The target is the transcription and mRNA export factor ENY2 from Ciliophora.

Target sequence: MNSQHNTDIALKKSLIEKKLEESGEKQRLEEYLRQKLIECGWKDELKKYCLDLIRSKGLEKINLDDLVEELLPKGRALVPTKIKEDLLARIKTYLENDSDYKRLTGY

Starting nanobody, numbered sequentially along the chain: QLQLVESGGGLVQAGGSMRLSCAASGTLGVIIMGWHRQAPGKQRELVAKILEDITAYDDSVKGRFTISRDNTKNTVYLQMNSLKVEDTAVYYCAAVDLSLSGSIYWGQGTQVTVSS

Predicted structure:
């Protein structure tokens, strides 16, 4: 893998983030993800993990920053693969219809 | 984004009581809510927090303050009794929302001033 390939990947990532934010698609994807995680029981699983953590350490000994540091990696690990794949498919479909992305990534 | 709206602060005499409220809007994903406070020139410190029916308090407020939560309104309350001058601070509501972009959310703060 040469440095020009890594530069092209970085440009594509920057374009993707900019287009998603400017179009409002990032907000729509975030709301879609939130709804799907609630529907699949992700919140309940994470809540159960949080209660188990509290039982082992005691709520009085855990500050909120420590709690977030413990829970975010667990929450990300609990996201079902199907939901990740569905998100990627939605991003791909959005980008395939964007003229700037097609122009910059050219084939 | 989660929004937290505090109310109930103000001026009170030492020995008095005051009740703070904090309403969380825009999500049902909030797991833990709590109150922190920041006195002038000091770091923000925990006052109380609540998860389901489990509560925790800083030692300086135990027996005087009570945290409670109305899950139907996603609202947390702080009942403050036997107030002391050292309780003077800006009180901030905090919530942990565990969406994938989640973090600790803070309200704008409400001033509590306890006069002697």
């Amino acid at each position: 893998m040469n440095s020009q390939h890594n530069t092209d990947i970085a440009l594509k990532k920057s374009l993707i983030e900019k287009k998603l934010e400017e179009s409002g698609e990032k907000q729509r994807l975030e709301e879609y993800l939130r709804q799907k995680l609630i529907e699949c029981g992700w919140k309940d699983e994470l809540k159960k993990y949080c209660l188990d953590l509290i039982r082992s350490k005691g709520l009085e000994k855990i500050n909120l920053d420590d709690l977030v540091e413990e829970l975010l990696p667990k929450g990300r690990a609990l996201v079902p693969t199907k939901i990740k794949e569905d998100l990627l498919a939605r991003i791909k479909t959005y980008l395939e219809n964007d003229s700037d992305y097609k122009r910059l990534t050219g084939y | 984004q989660l929004q937290l709206v505090e109310s109930g602060g103000g001026l009170v005499q030492a020995g008095g009581s005051m009740r703070l409220s904090c309403a969380a809007s825009g999500t049902l994903g909030v797991i833990i809510m709590g109150w922190h406070r920041q006195a002038p020139g000091k770091q923000r410190e925990l006052v109380a927090k609540i998860l389901e029916d489990i509560t925790a308090y800083d030692d300086s407020v135990k027996g005087r303050f009570t945290i409670s939560r109305d899950n139907t309104k996603n609202t947390v309350y702080l009942q403050m009794n036997s107030l002391k001058v050292e309780d003077t601070a800006v009180y901030y509501c905090a919530a942990v929302d565990l969406s994938l972009s989640g973090s600790i959310y803070w309200g704008q703060g409400t001033q509590v001033t306890v006069s002697s």

All structures and binding changes here are computed predictions, not measurements.

The first variant combines E52Q in CDR2 with I104H in CDR3. In the starting design, our initial reference, Glu52 forms a salt bridge with target Lys47, while Ile104 rests against target Leu64, Asp65 and Val68. Taken together, the replacements are predicted to disfavor binding. No reliable bound structure emerges, but losing the charge pair, the aliphatic packing or both could be responsible.

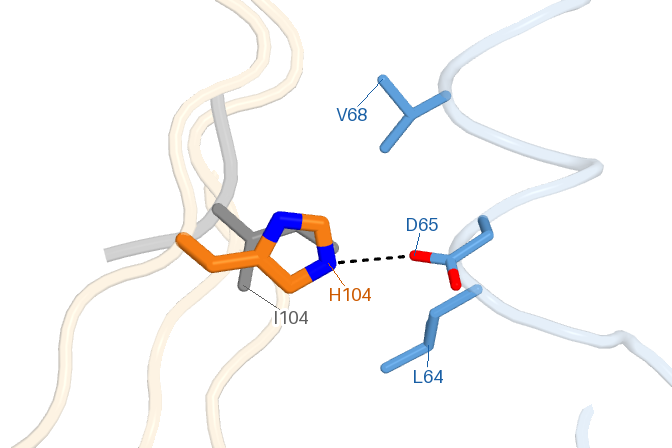
I104H beside target Leu64, Asp65 and Val68, with the old side chain gray, the new one orange and target residues blue. In every panel, a dashed line is a polar contact in that particular model; only those that persist from model to model count as bonds in the text.

Next come K49W in CDR2 and L98I in CDR3. Lys49 hydrogen-bonds to the backbone of target Leu59 and Ile62, and Leu98 touches target Leu46 and Leu71. With the reference as the baseline, the pair leaves predicted affinity about the same and is not kept. Trp49 lies against target Ile54, Ile62 and Leu67, while Ile98 meets target Trp42 and Val68. New hydrophobic contact may offset the lost hydrogen bonds.

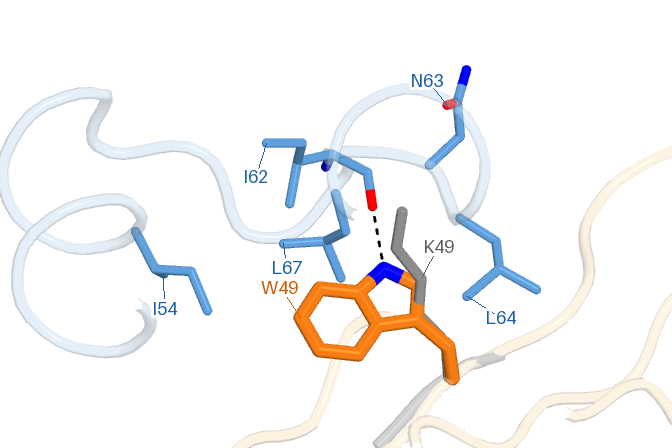
K49W near target Ile54, Ile62 and Leu67, with the old binder laid onto the new pose.

L100Y changes a CDR3 leucine that sits against target Leu33, Arg76 and Val79. Predicted affinity after this replacement stands roughly level with that of the reference, so leucine stays. Tyr100 instead reaches target Glu30 and Arg34, hydrogen-bonding to the arginine, in what looks like an even trade.

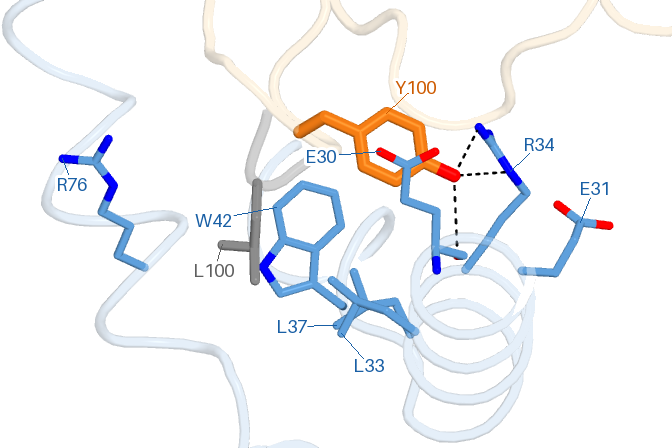
L100Y with target Glu30, Leu33, Arg34 and Arg76.

G29K and I32L both fall in CDR1, where Gly29 only grazes target Lys43 and Ile32 contacts target Leu67. Following these replacements, the modelled complex is more stable, and this variant becomes the reference. Leu32 spans target Leu64 and Leu67, while Lys29 still just brushes Lys43. Binder Ile31 and Leu98 gain target Lys47 and binder Val96 gains target Leu67, though Leu98 loses target Leu71. Broader packing may explain the gain, but this comparison cannot credit either replacement alone.

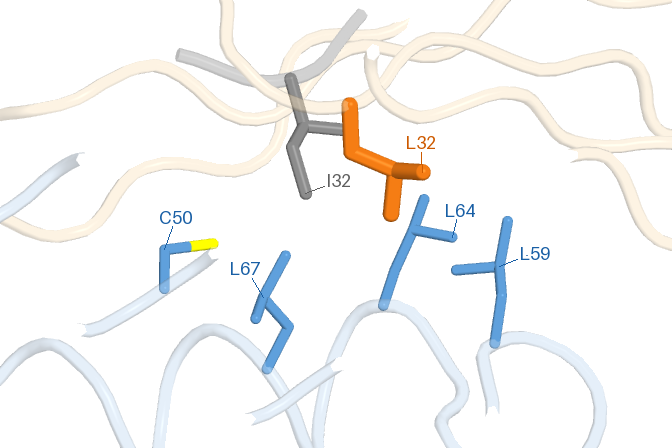
I32L among target Cys50, Leu59, Leu64 and Leu67.

L98F puts an aromatic ring in CDR3, where Leu98 now leans on target Leu46 and Lys47. Taken on its own, it is predicted to disfavor binding. The variant cannot be placed on the target with confidence. A rigid ring may be too bulky for the space beside this target helix.

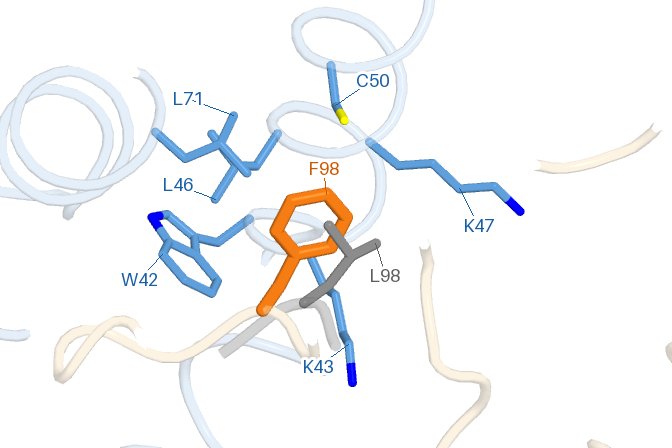
L98F near target Trp42, Leu46, Lys47 and Leu71.

V96F and L100D alter two hydrophobic CDR3 residues. Val96 contacts target Leu64, Leu67 and Val68, and Leu100 nestles among target Leu33, Leu37, Trp42, Arg76 and Val79. Against the reference, the pair sharply lowers predicted affinity. The binding geometry is unresolved, but phenylalanine could crowd a site suited to valine, and aspartate would pay to shed water in a largely oily patch.

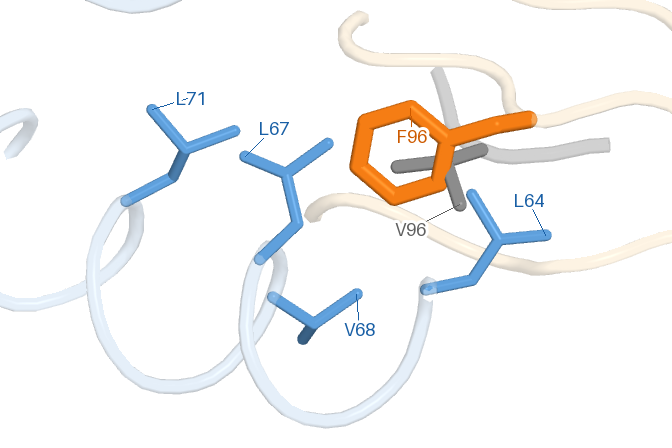
V96F facing target Leu64, Leu67, Val68 and Leu71.

L100P changes the same leucine, together with I104D, where isoleucine touches target Leu64, Asp65 and Val68. Computed affinity stands far below that of the reference, with no dependable structure to inspect. Proline may distort CDR3, while Asp104 would replace hydrophobic contact with a negative charge near target Asp65.

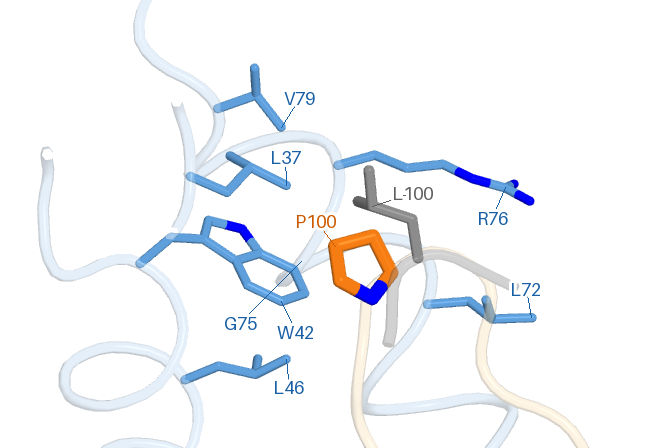
L100P near target Leu37, Trp42 and Arg76, with the variant laid onto the earlier design's pose.

D97G removes a CDR3 side chain that has no consistent contact with the target. Following this replacement, the complex is predicted to be more stable, and Gly97 joins the reference. Glycine makes no steady contact either, so the contacts do not explain the gain. Perhaps a freer backbone, or the loss of a charge, helps the neighboring binder residues Val96 and Leu98 settle.

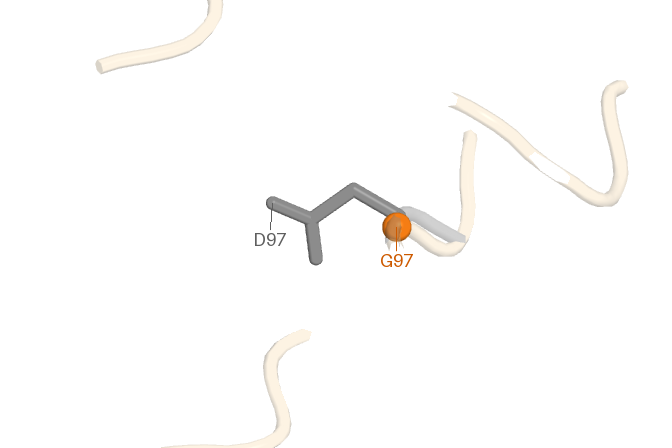
D97G, with no target residue close enough to be drawn.

S103P replaces a CDR3 serine that only skims target Val68. By itself, it is predicted to disfavor binding strongly, and no convincing bound arrangement is found. So faint a contact hardly accounts for the loss. More likely, proline's restricted backbone and missing amide hydrogen do not suit this point in the loop.

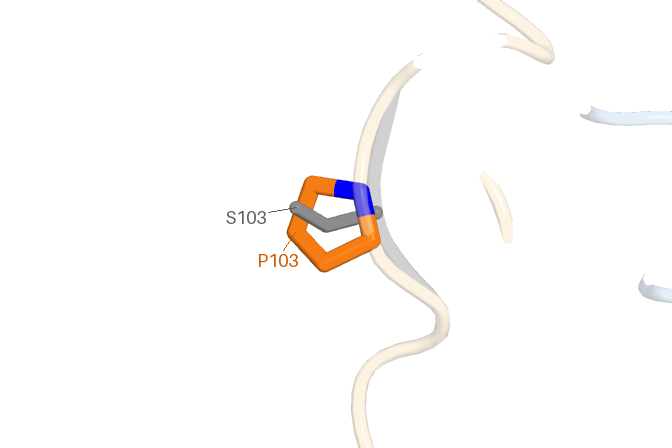
S103P laid onto the earlier design's pose, with no target residue near enough to show.

One position earlier, G102P replaces a glycine that lightly touches target Val68 and Leu72. With the reference as the baseline, it raises predicted affinity and is carried forward. Pro102 presses against target Val68, Leu71 and Leu72. Binder Leu98 regains target Leu71, although binder Leu100 and Ile104 lose target Val79 and Val68, respectively. The ring probably fills a hydrophobic gap and may also hold the loop in a useful shape.

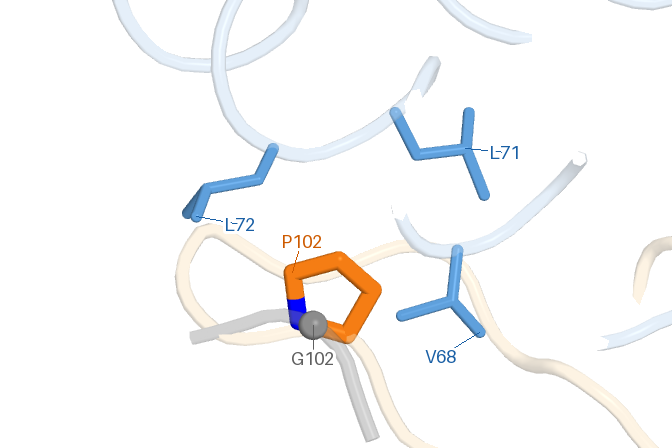
G102P beside target Val68, Leu71 and Leu72.

P102R exchanges that proline for arginine, while V96T adds a hydroxyl where valine meets target Leu64, Leu67 and Val68. Expected affinity after the pair stands far below that of the reference. The new contacts are uncertain, but both replacements bring polar groups to a hydrophobic face, and either could be costly.

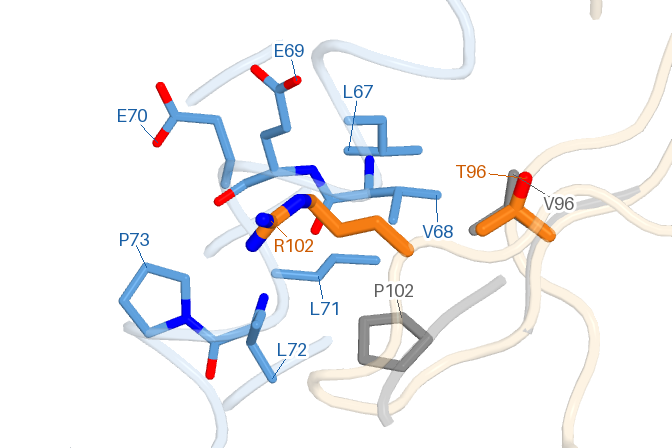
P102R and V96T near target Leu67, Val68, Leu71 and Leu72, laid onto the earlier design's pose.

L32I restores the starting CDR1 residue where leucine contacts target Leu64 and Leu67. Following the replacement, the modelled complex is about equally stable, and Leu32 stays. Isoleucine now reaches the same target leucines, so either isomer seems to fit. This hints that G29K mattered in the earlier pair, although CDR3 has changed since then.

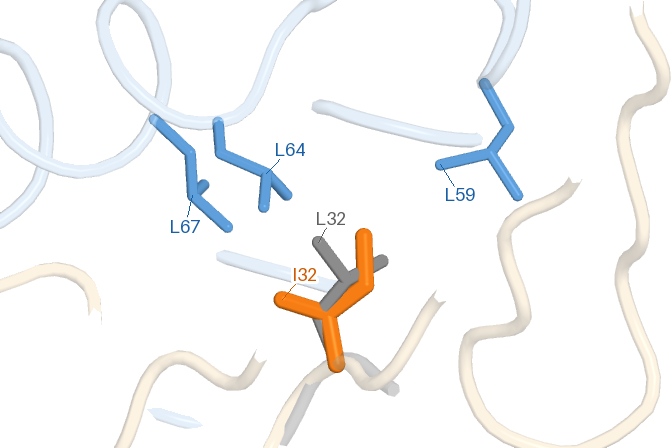
L32I next to target Leu59, Leu64 and Leu67.

L100G removes the CDR3 side chain lying against target Leu33, Leu37, Trp42 and Arg76. Taken on its own, it is computed to disfavor binding. Gly100 scarcely reaches Trp42, and binder Leu98 and Pro102 also lose contacts, despite gains by binder Ile104 and Trp106. Since tyrosine is tolerated, this position seems to need a substantial side chain, though not necessarily leucine.

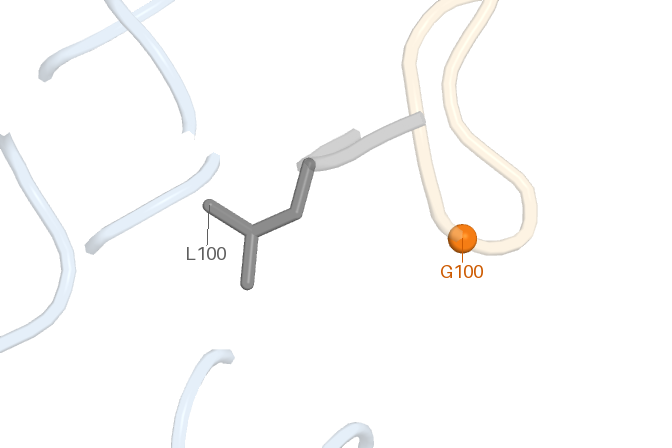
L100G with the old binder laid onto the new pose and no target residue close enough to draw.

K49E and I54V both lie in CDR2. Lys49 hydrogen-bonds to the backbone of target Leu59 and Ile62, while the binder's Ile54 touches the target's Ile54 and Leu59. Relative to the reference, the pair greatly lowers predicted affinity. Both new residues contact only target Leu59, and binder Val96 loses target Leu64. Glutamate cannot donate hydrogen bonds to backbone carbonyls and lacks tryptophan's compensating surface, which may explain the drop, though the shorter valine could contribute.

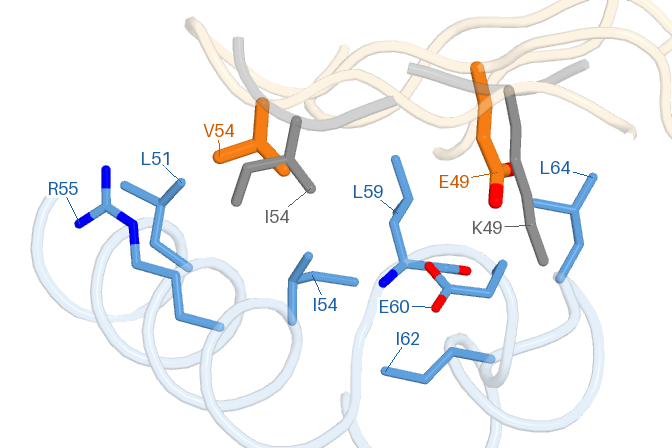
K49E and I54V with target Ile54, Leu59, Glu60 and Ile62.

K49W returns, now with L98E. Lys49 makes those same backbone hydrogen bonds, and Leu98 lies among target Lys43, Leu46, Lys47 and Leu71. Modelled affinity stands far below that of the reference, and the binder's placement is unclear. Because Trp49 is tolerated alongside Ile98 in an earlier background, suspicion falls on Glu98. Despite the nearby lysines, its charge may sit poorly against the target's leucines.

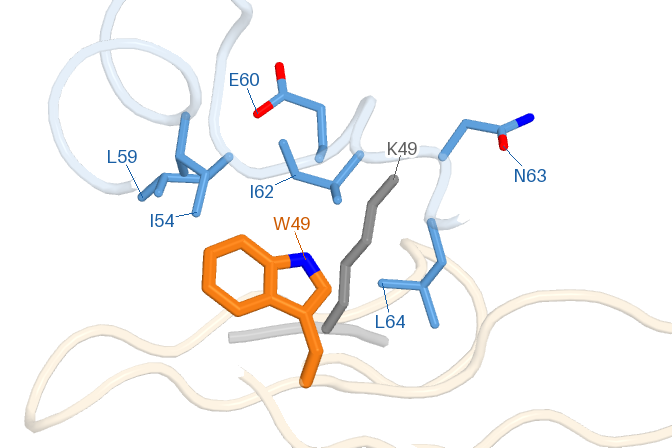
K49W beside target Ile54, Leu59 and Ile62.

L98S puts a small polar residue into that same CDR3 site between target lysines and leucines. Following it, the predicted complex is less stable. Ser98 contacts only target Lys43, hydrogen-bonding to its backbone. Binder Thr27 and Val30 gain backbone hydrogen bonds, and binder Lys29 forms a salt bridge with target Asp44, but these apparently cannot repay the lost hydrophobic packing.

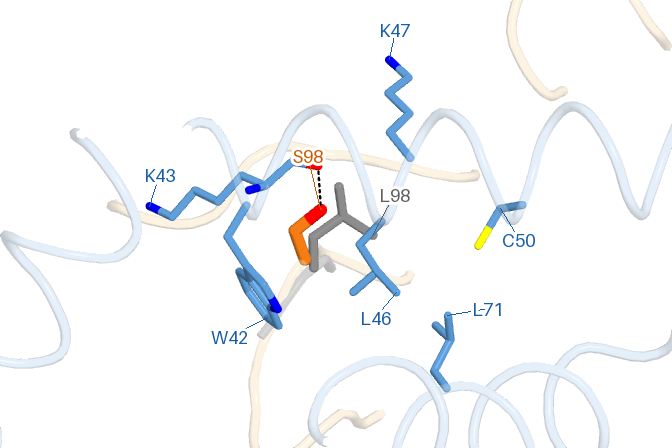
L98S among target Lys43, Leu46, Lys47 and Leu71.

L100S and P102W shrink one CDR3 side chain and enlarge another. Leu100 rests against target Leu33, Leu37, Trp42 and Arg76, and Pro102 against target Val68, Leu71 and Leu72. Taken together, the replacements are predicted to disfavor binding strongly. No trustworthy structure shows the new contacts, but serine may leave the leucine's hydrophobic patch unfilled, and tryptophan may be too large for the proline's niche.

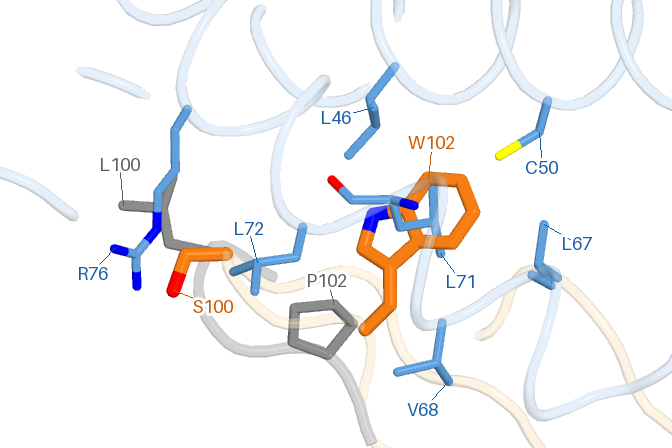
P102W and L100S near target Val68, Leu71, Leu72 and Arg76, with the variant laid onto the earlier design's pose.

A56F enlarges a CDR2 alanine that touches target Leu59 and Glu60. It keeps predicted affinity near the reference's baseline, and alanine stays. Phe56 meets the same residues, and binder Trp106 picks up target Leu64. The site probably lies at an open edge, with room for a ring but little reward for one.

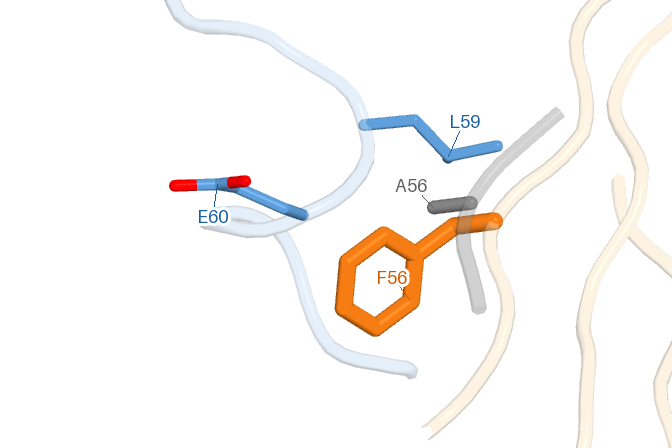
A56F beside target Leu59 and Glu60.

The best variant overall carries G29K, I32L, D97G and G102P. Its predicted binding is far better than that of the starting design, and its interface is modelled with moderate confidence.

Final sequence: QLQLVESGGGLVQAGGSMRLSCAASGTLKVILMGWHRQAPGKQRELVAKILEDITAYDDSVKGRFTISRDNTKNTVYLQMNSLKVEDTAVYYCAAVGLSLSPSIYWGQGTQVTVSS

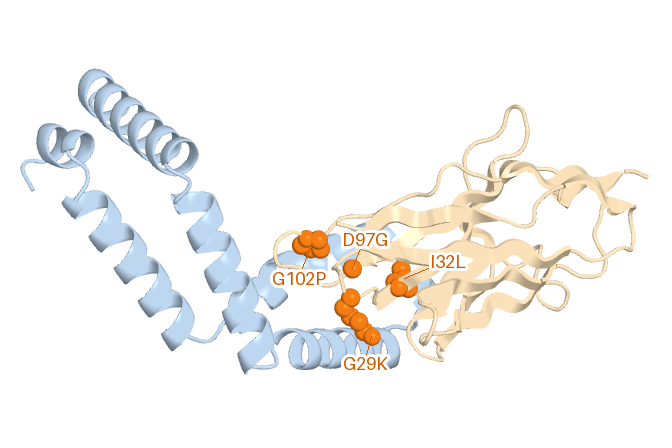
The whole final complex, with the target pale blue, the binder pale orange and the side chains that differ from the start as orange spheres.

The predictions favor a binder that covers the target's hydrophobic helical surface with well-fitted aliphatic side chains, mostly from CDR3. That means valine at 96 against target Leu64, Leu67 and Val68, a leucine-sized residue at 98 beside target Leu46 and Leu71, and a substantial side chain such as leucine or tyrosine at 100. Proline suits 102, facing target Val68, Leu71 and Leu72, and glycine is preferred to aspartate at 97. Isoleucine at 104 and either leucine or isoleucine at 32 complete the packing around target Leu64.

Around this core, the favored design keeps Lys49 hydrogen-bonded to the target backbone and Glu52 paired with target Lys47, and it includes Lys29, though none of these is tested alone. Position 56 accepts alanine or phenylalanine. The predictions argue against phenylalanine or serine at 98, glycine at 100 and proline at 103. Paired replacements also caution against glutamate at 49, large rings at 96 or 102, and charged or small polar residues at the hydrophobic CDR3 contacts.